Nanobody design against an aldoxime dehydratase

A phenylalanine sits on a helix at the center of this site, with two more phenylalanines nearby and charged residues to either side. The target is an aldoxime dehydratase from Pseudomonadota, possibly one domain of it, and the binder is a 113-residue nanobody. Every structure and every effect on binding here comes from a prediction model, so each is a presumably reasonable guess rather than a measurement.

Target sequence: MVRGHDNLTLIRSGQDWVEAGEEERALYFNEMLPPLQDGMDFLRDEGQALGCYSNRFVRNIDLDGNLLDIAYDIGHWRSLDKLERWAESHPTHLRIFTTFFRVIGGLSKLRLYHEVSVSDGSQQLFEYLNCHPQTGMLRDAVP

Starting nanobody: QVQLQESGGGLVQAGGSLRLSCAASGNTRGIRYMGWYRQAPGKEREFVAAINRAGITDYADSVKGRFTISRDNAKNTVYLQMNSLKPEDTAVYYCASWWPQYWGQGTQVTVSS

Numbering runs sequentially along each chain, with no antibody scheme. The central phenylalanine is the target's F101, and its neighbors are F97 and F100. The helical surface also carries E84, E88, H93, L94, T98, R102, I104 and G105, while L112, H114 and V116 lie on an adjoining strand. All substitutions are in the nanobody. Each variant is built on the current lead and compared with it, beginning with the starting design.

1. A54K+W99Y gives a predicted loss. In the starting design, A54 of CDR2 just grazes the target's E88, while W99 of CDR3 rests against the target's H93 and H114. Lysine could in principle pair with the glutamate, and tyrosine keeps an aromatic ring, though a smaller one. The variant has no reliable pose, however, so we cannot see what either does, and we keep the starting design.

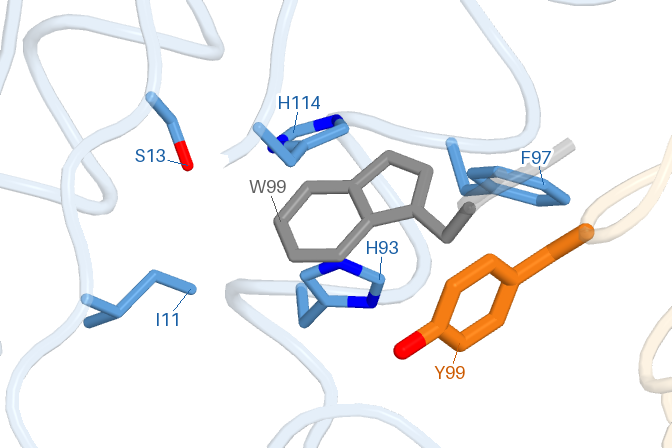
W99Y near the target's H93, F97 and H114, with the old side chain gray, the new one orange and target residues blue. Throughout, dashed lines are the polar contacts of just the one model drawn; a bond that most other predictions lack is treated as absent in the text.

2. D58Y+P100G also ranks lower. The nanobody's D58, in CDR2, lies against the target's T98 and forms a salt bridge with its R102, whereas P100 in CDR3 has no lasting contact. Tyrosine removes the negative charge, and glycine makes the loop more flexible. Either could be costly, but the model cannot place this variant with confidence, and neither is retained.

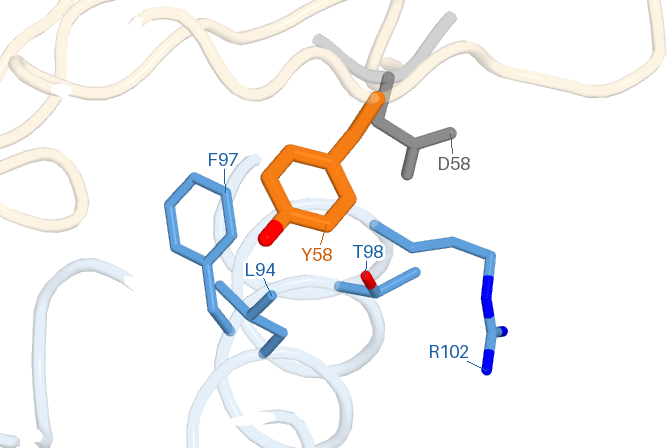
D58Y beside the target's T98 and R102.

3. R32T+A54N underperforms in silico. R32 of CDR1 makes a salt bridge with the target's E84, which a short, neutral threonine cannot reproduce. Asparagine puts a larger, polar group where A54 skims the target's E88. With no dependable pose and both changes made together, we cannot pin the result on the salt bridge. The starting design stays.

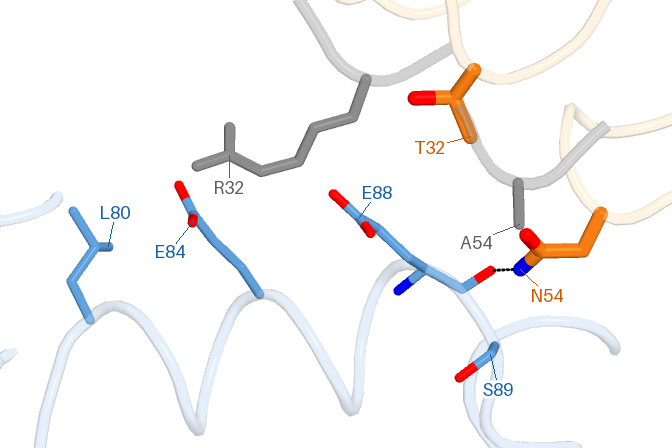
R32T+A54N with the target's E84, E88 and S89.

4. A50G+I56S is inferior by the score. Both positions are in CDR2: A50 fits against the target's F97 and F101, and I56 covers its L94. Glycine deletes a methyl group, and serine swaps a branched hydrocarbon for a small polar side chain. Losing nonpolar surface opposite a hydrophobic patch is a plausible explanation, although the variant's placement is too uncertain to confirm it. We set both aside.

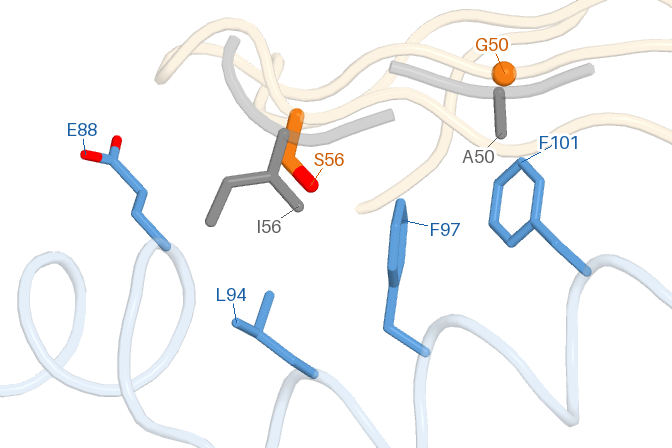
A50G+I56S facing the target's L94, F97 and F101.

5. R53N+Y59N ranks about level with the current lead. In CDR2, R53 leans on the target's E88, and Y59 hydrogen-bonds through its backbone to the target's R102. A backbone bond need not depend on the side chain, which may help explain the tolerance. Again no trustworthy pose emerges, so this is weak evidence, and the starting design remains the current lead.

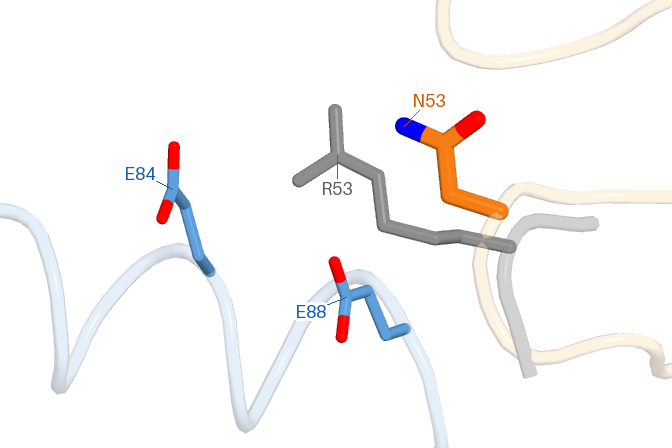
R53N near the target's E84 and E88.

6. R32V+W99P brings a predicted gain. Position 32 gives up its salt bridge with the target's E84, and the valine settles against the target's F97. P99 has no steady contact, where tryptophan met the target's H93 and H114. The whole pose shifts. The nanobody's Y33 trades hydrogen bonds to the target's H93 and A87 backbone for one to T98, and its N52 loses a bond to the target's E88 backbone. Meanwhile, framework Y37 gains bonds to the backbone of the target's R102 and I104. Shedding two bulky side chains may let the nanobody seat itself better, though neither substitution can take the credit alone. This becomes the current lead.

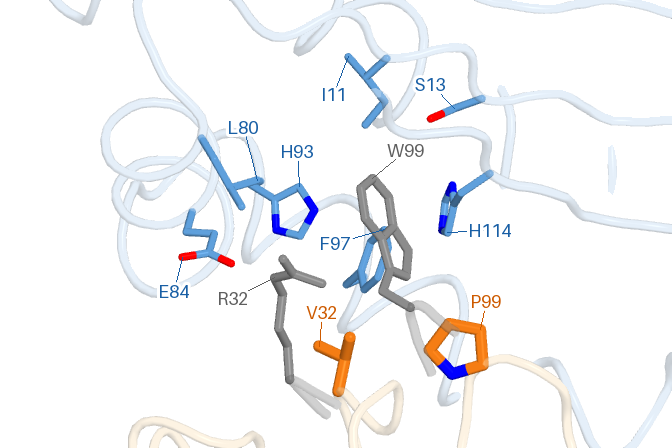
R32V+W99P with the target's E84, H93, F97 and H114.

7. I56W+P99N produces a large predicted loss. I56 has been covering the target's L94, and tryptophan may be too bulky for that spot. At position 99, which has no steady contact at this stage, asparagine removes proline's restraint on CDR3. The model finds no convincing pose, so crowding and flexibility both remain guesses. The current lead keeps I56 and P99.

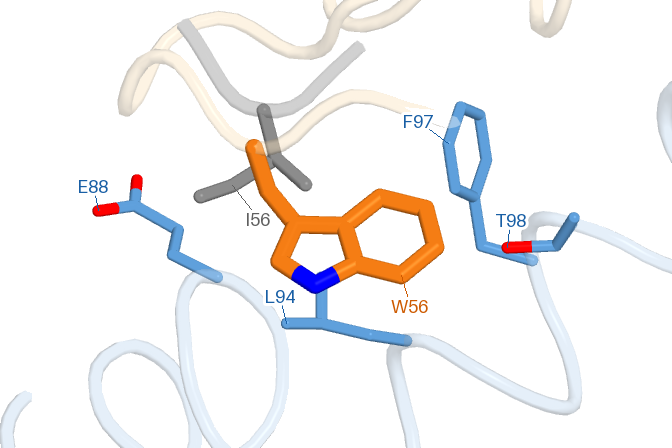
I56W near the target's L94, F97 and T98.

8. R29F+Y33H outperforms the current lead in silico. Both are in CDR1, and position 29 has no steady contact before or after. H33 keeps tyrosine's packing on the target's F97 and F101 but drops the hydrogen bond to T98. Around it, the nanobody's Y37 now meets the target's F101, A50 meets F97, and N52 recovers its bond to the E88 backbone. The nanobody's V32 leaves the target's F97, and its Q101 loses a bond to the target's L107 backbone. A smaller ring at 33 may let its neighbors approach the phenylalanines, but F29 could contribute too. We carry both forward.

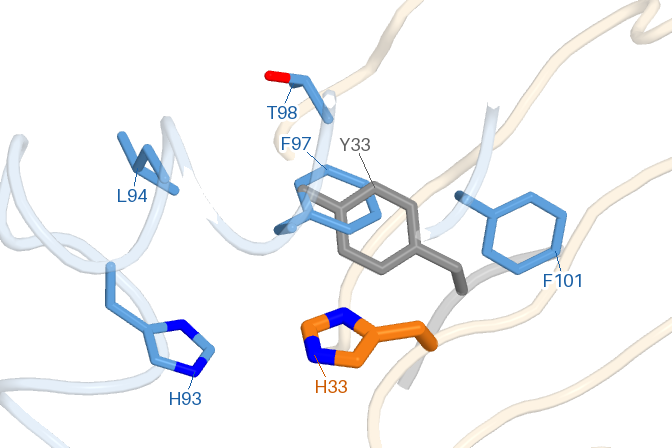
Y33H beside the target's F97, T98 and F101.

9. M34F+Y59V ranks lower. Position 34 in CDR1 only brushes the target's F101, whether it is methionine or phenylalanine. V59 loses the backbone hydrogen bond that Y59 made to the target's R102. Further away, the nanobody's Y37 loses its bonds to the backbone of the target's R102 and G105, and R53 comes off the target's E88. Position 34 usually points into a nanobody's core, so a rigid ring there might disturb the binding face indirectly. The current lead is unchanged.

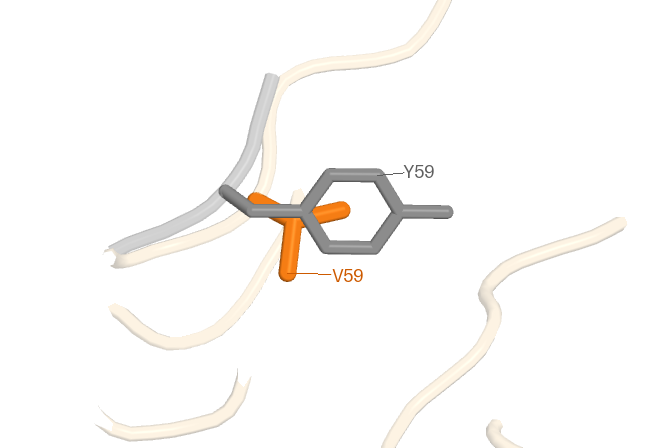
Y59V, with no target residue close enough to be drawn.

10. I56G+D58N falls far below the current lead in silico. Glycine removes the side chain that covers the target's L94. Asparagine keeps roughly the shape of aspartate but lacks the charge that pairs with the target's R102. No pose can be trusted here, yet the result is consistent with the earlier substitutions at these two CDR2 positions. We retain I56 and D58.

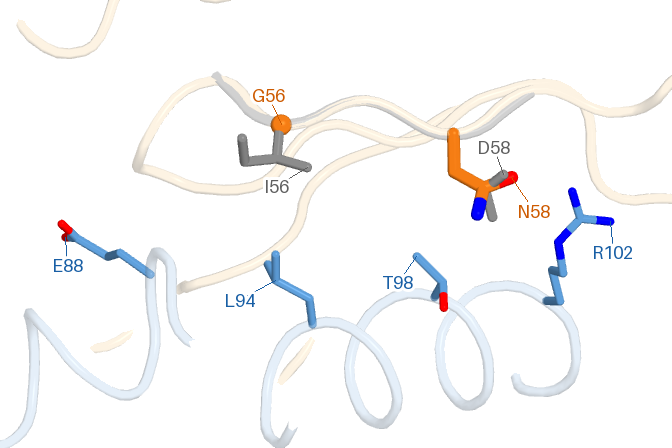
I56G+D58N laid onto the earlier design's pose, near the target's L94, T98 and R102.

11. A96S+S97E is inferior by the score. At the base of CDR3, A96 sits against the target's F101, whereas serine hardly reaches it. S97 brushes the same ring, and glutamate makes no steady contact. The nanobody's I31 picks up the target's E84 and A87, but Y37 loses its packing on I104 and its bonds to the R102 and G105 backbone. Polar and charged groups probably suit this hydrophobic spot poorly, and the pair is dropped.

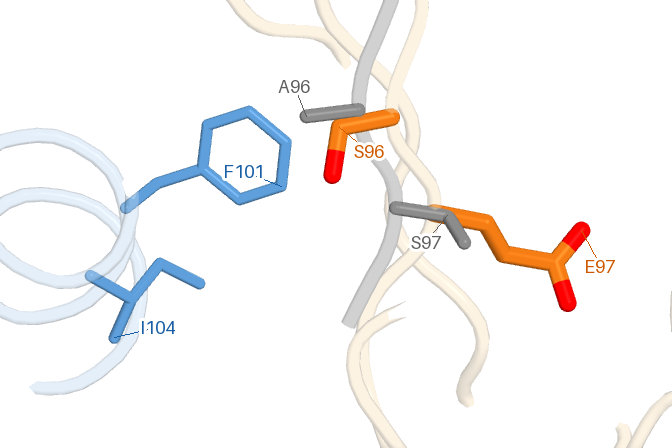
A96S+S97E near the target's F101 and I104.

12. G35M+A54K leads to a large predicted loss. Locally, it looks attractive: M35 in CDR1 presses on the target's F101, which glycine scarcely touched, and K54 adds a salt bridge to the target's E88, where alanine only packed. But the nanobody's Y37 loses its packing on the target's G105 and its bonds to the R102 and G105 backbone. Methionine may fill space that F101 needs, propping the surfaces apart, although K54 has now appeared in two lower-ranking variants. Neither goes forward.

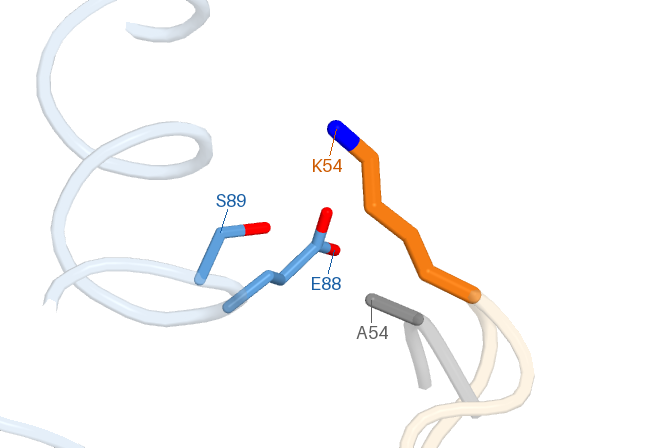
A54K beside the target's E88 and S89.

13. A96V+W98G is superior by the score. V96 keeps alanine's contact with the target's F101 and extends to I104. G98 gives up tryptophan's packing on the target's F100, F101 and I104, and only skims the two rings. In exchange, the nanobody's P99 now lies against the target's F100 and hydrogen-bonds through its backbone to H114, while F29 reaches the target's V116. One reading is that removing tryptophan lets CDR3 approach the strand while valine fills part of the vacated space. The pair enters the current lead together.

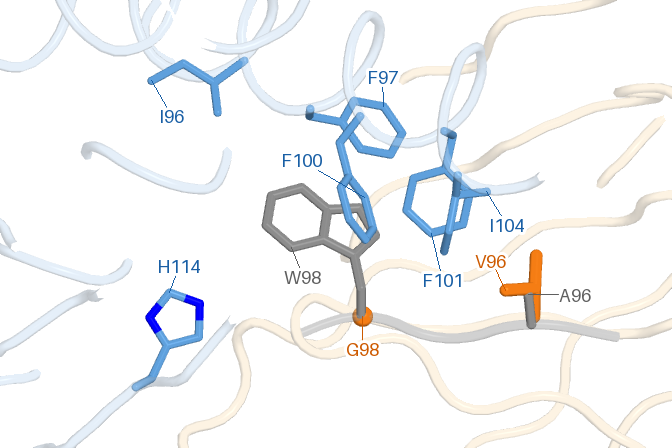
A96V+W98G with the target's F100, F101, I104 and H114.

14. H33Y+P99W, which restores two starting residues, underperforms in silico. Y33 still packs on the target's F97 and F101, and adds contact and a hydrogen bond with H93. W99 keeps proline's contacts with the target's F100, L112 and H114 and adds Y113, but forfeits the backbone bond to H114. The nanobody's F29 also leaves the target's V116, and its P100 leaves L112. The larger rings may hold these loops off the strand, so we keep H33 and P99.

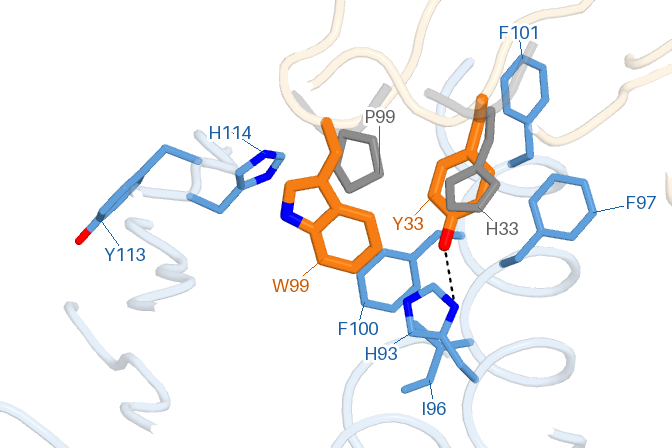
H33Y+P99W among the target's H93, F97, F100, F101 and H114.

15. T28I+P99W shows no clear predicted gain or loss. Position 28 in CDR1 has no steady contact with either side chain. W99 again replaces proline's backbone bond to the target's H114 with broader packing, this time also reaching Q15 and hydrogen-bonding to the Y113 backbone. The nanobody's P100 again loses the target's L112. Since tryptophan is tolerated here, Y33 becomes the likelier cause of the previous loss, provided I28 is neutral. The current lead stands.

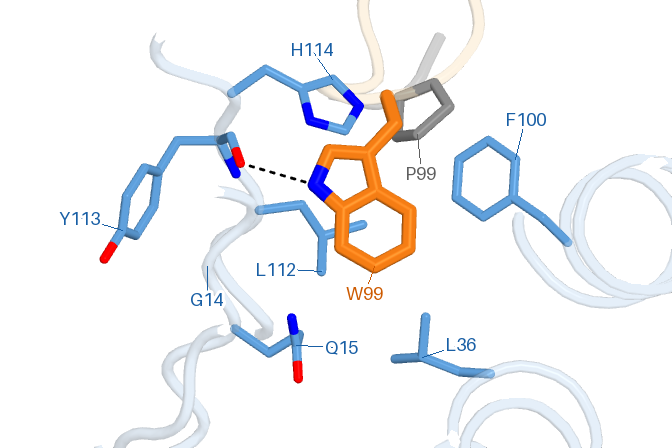
P99W near the target's Q15, F100, L112, Y113 and H114.

16. A54P+V96Q ranks far lower. A54 rests on the target's E88, and proline could distort that turn of CDR2. V96 sits against the target's F101 and I104, where glutamine would bring a longer, polar side chain into a nonpolar contact. That echoes serine at the same position, but without a credible pose we cannot separate the effects. Both are discarded.

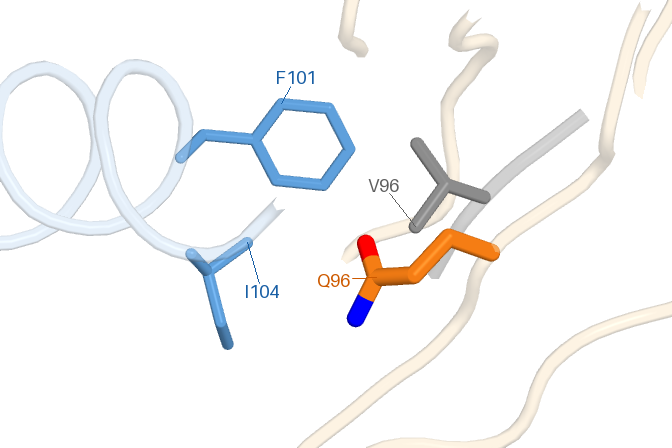
V96Q facing the target's F101 and I104.

17. N52G+I56L comes out as a predicted loss. N52 hydrogen-bonds to the target's E88 backbone and packs on F97, whereas glycine loses the bond and barely reaches the ring. L56 preserves isoleucine's contact with the target's L94 and adds F97, while the nanobody's F29 slips off the target's V116. Because leucine keeps the hydrophobic contact, losing asparagine seems the more likely cause, though that is an inference. The current lead is retained.

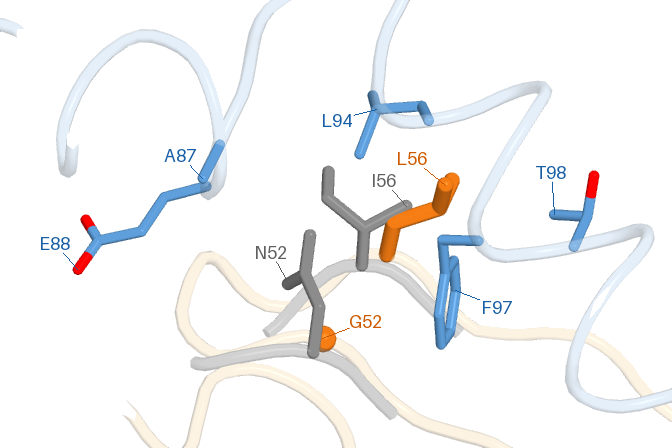
N52G+I56L with the target's E88, L94 and F97.

The best design overall is variant 13, which carries R29F+R32V+Y33H+A96V+W98G+W99P. It ranks far higher than the start, and its predicted interface is moderately confident.

Final nanobody: QVQLQESGGGLVQAGGSLRLSCAASGNTFGIVHMGWYRQAPGKEREFVAAINRAGITDYADSVKGRFTISRDNAKNTVYLQMNSLKPEDTAVYYCVSGPPQYWGQGTQVTVSS

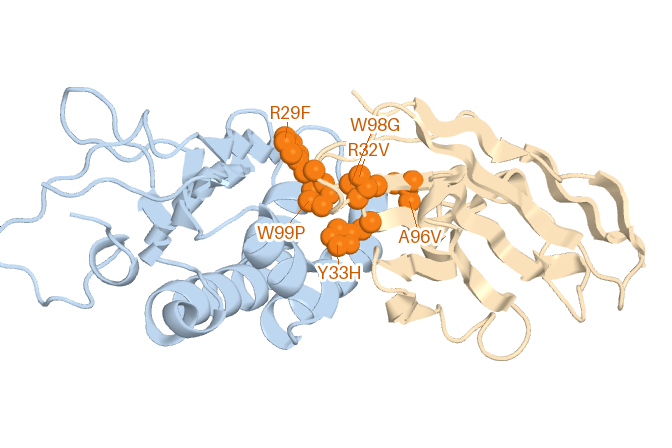
The whole final complex, with the target pale blue, the nanobody pale orange and side chains that differ from the start shown as orange spheres.

So what does this target want? The predictions favor a close, largely nonpolar fit around its F97 and F101. The nanobody supplies a compact ring at H33, small residues at G35 and A50, an aromatic at F47, and a modest hydrophobic side chain at V96, which also meets the target's I104. Beside these, framework Y37 hydrogen-bonds to the backbone of the target's F101, R102 and G105, with R45 and W103 also engaging that end of the helix.

In CDR2, the predictions favor a hydrogen-bonding N52 and a small A54 by the target's E88, a branched hydrophobic I56 over L94, and an acidic D58 opposite R102. In CDR3, they favor G98 alongside V96, with P99 lying against the target's F100, L112 and H114, although tryptophan at 99 can rank as well. F29 reaches the target's V116, and the starting salt bridge to E84 appears dispensable.

The changes to avoid, on these predictions, are polar residues at nanobody position 96, bulk at 35, loss of the charge at 58, and very small or very large residues at 56. Each was tested with a partner substitution, so these are trends rather than isolated effects. Above all, the predictions favor preserving the fit as a whole, since variants that add a local contact while loosening Y37's hold on the helix rank lower.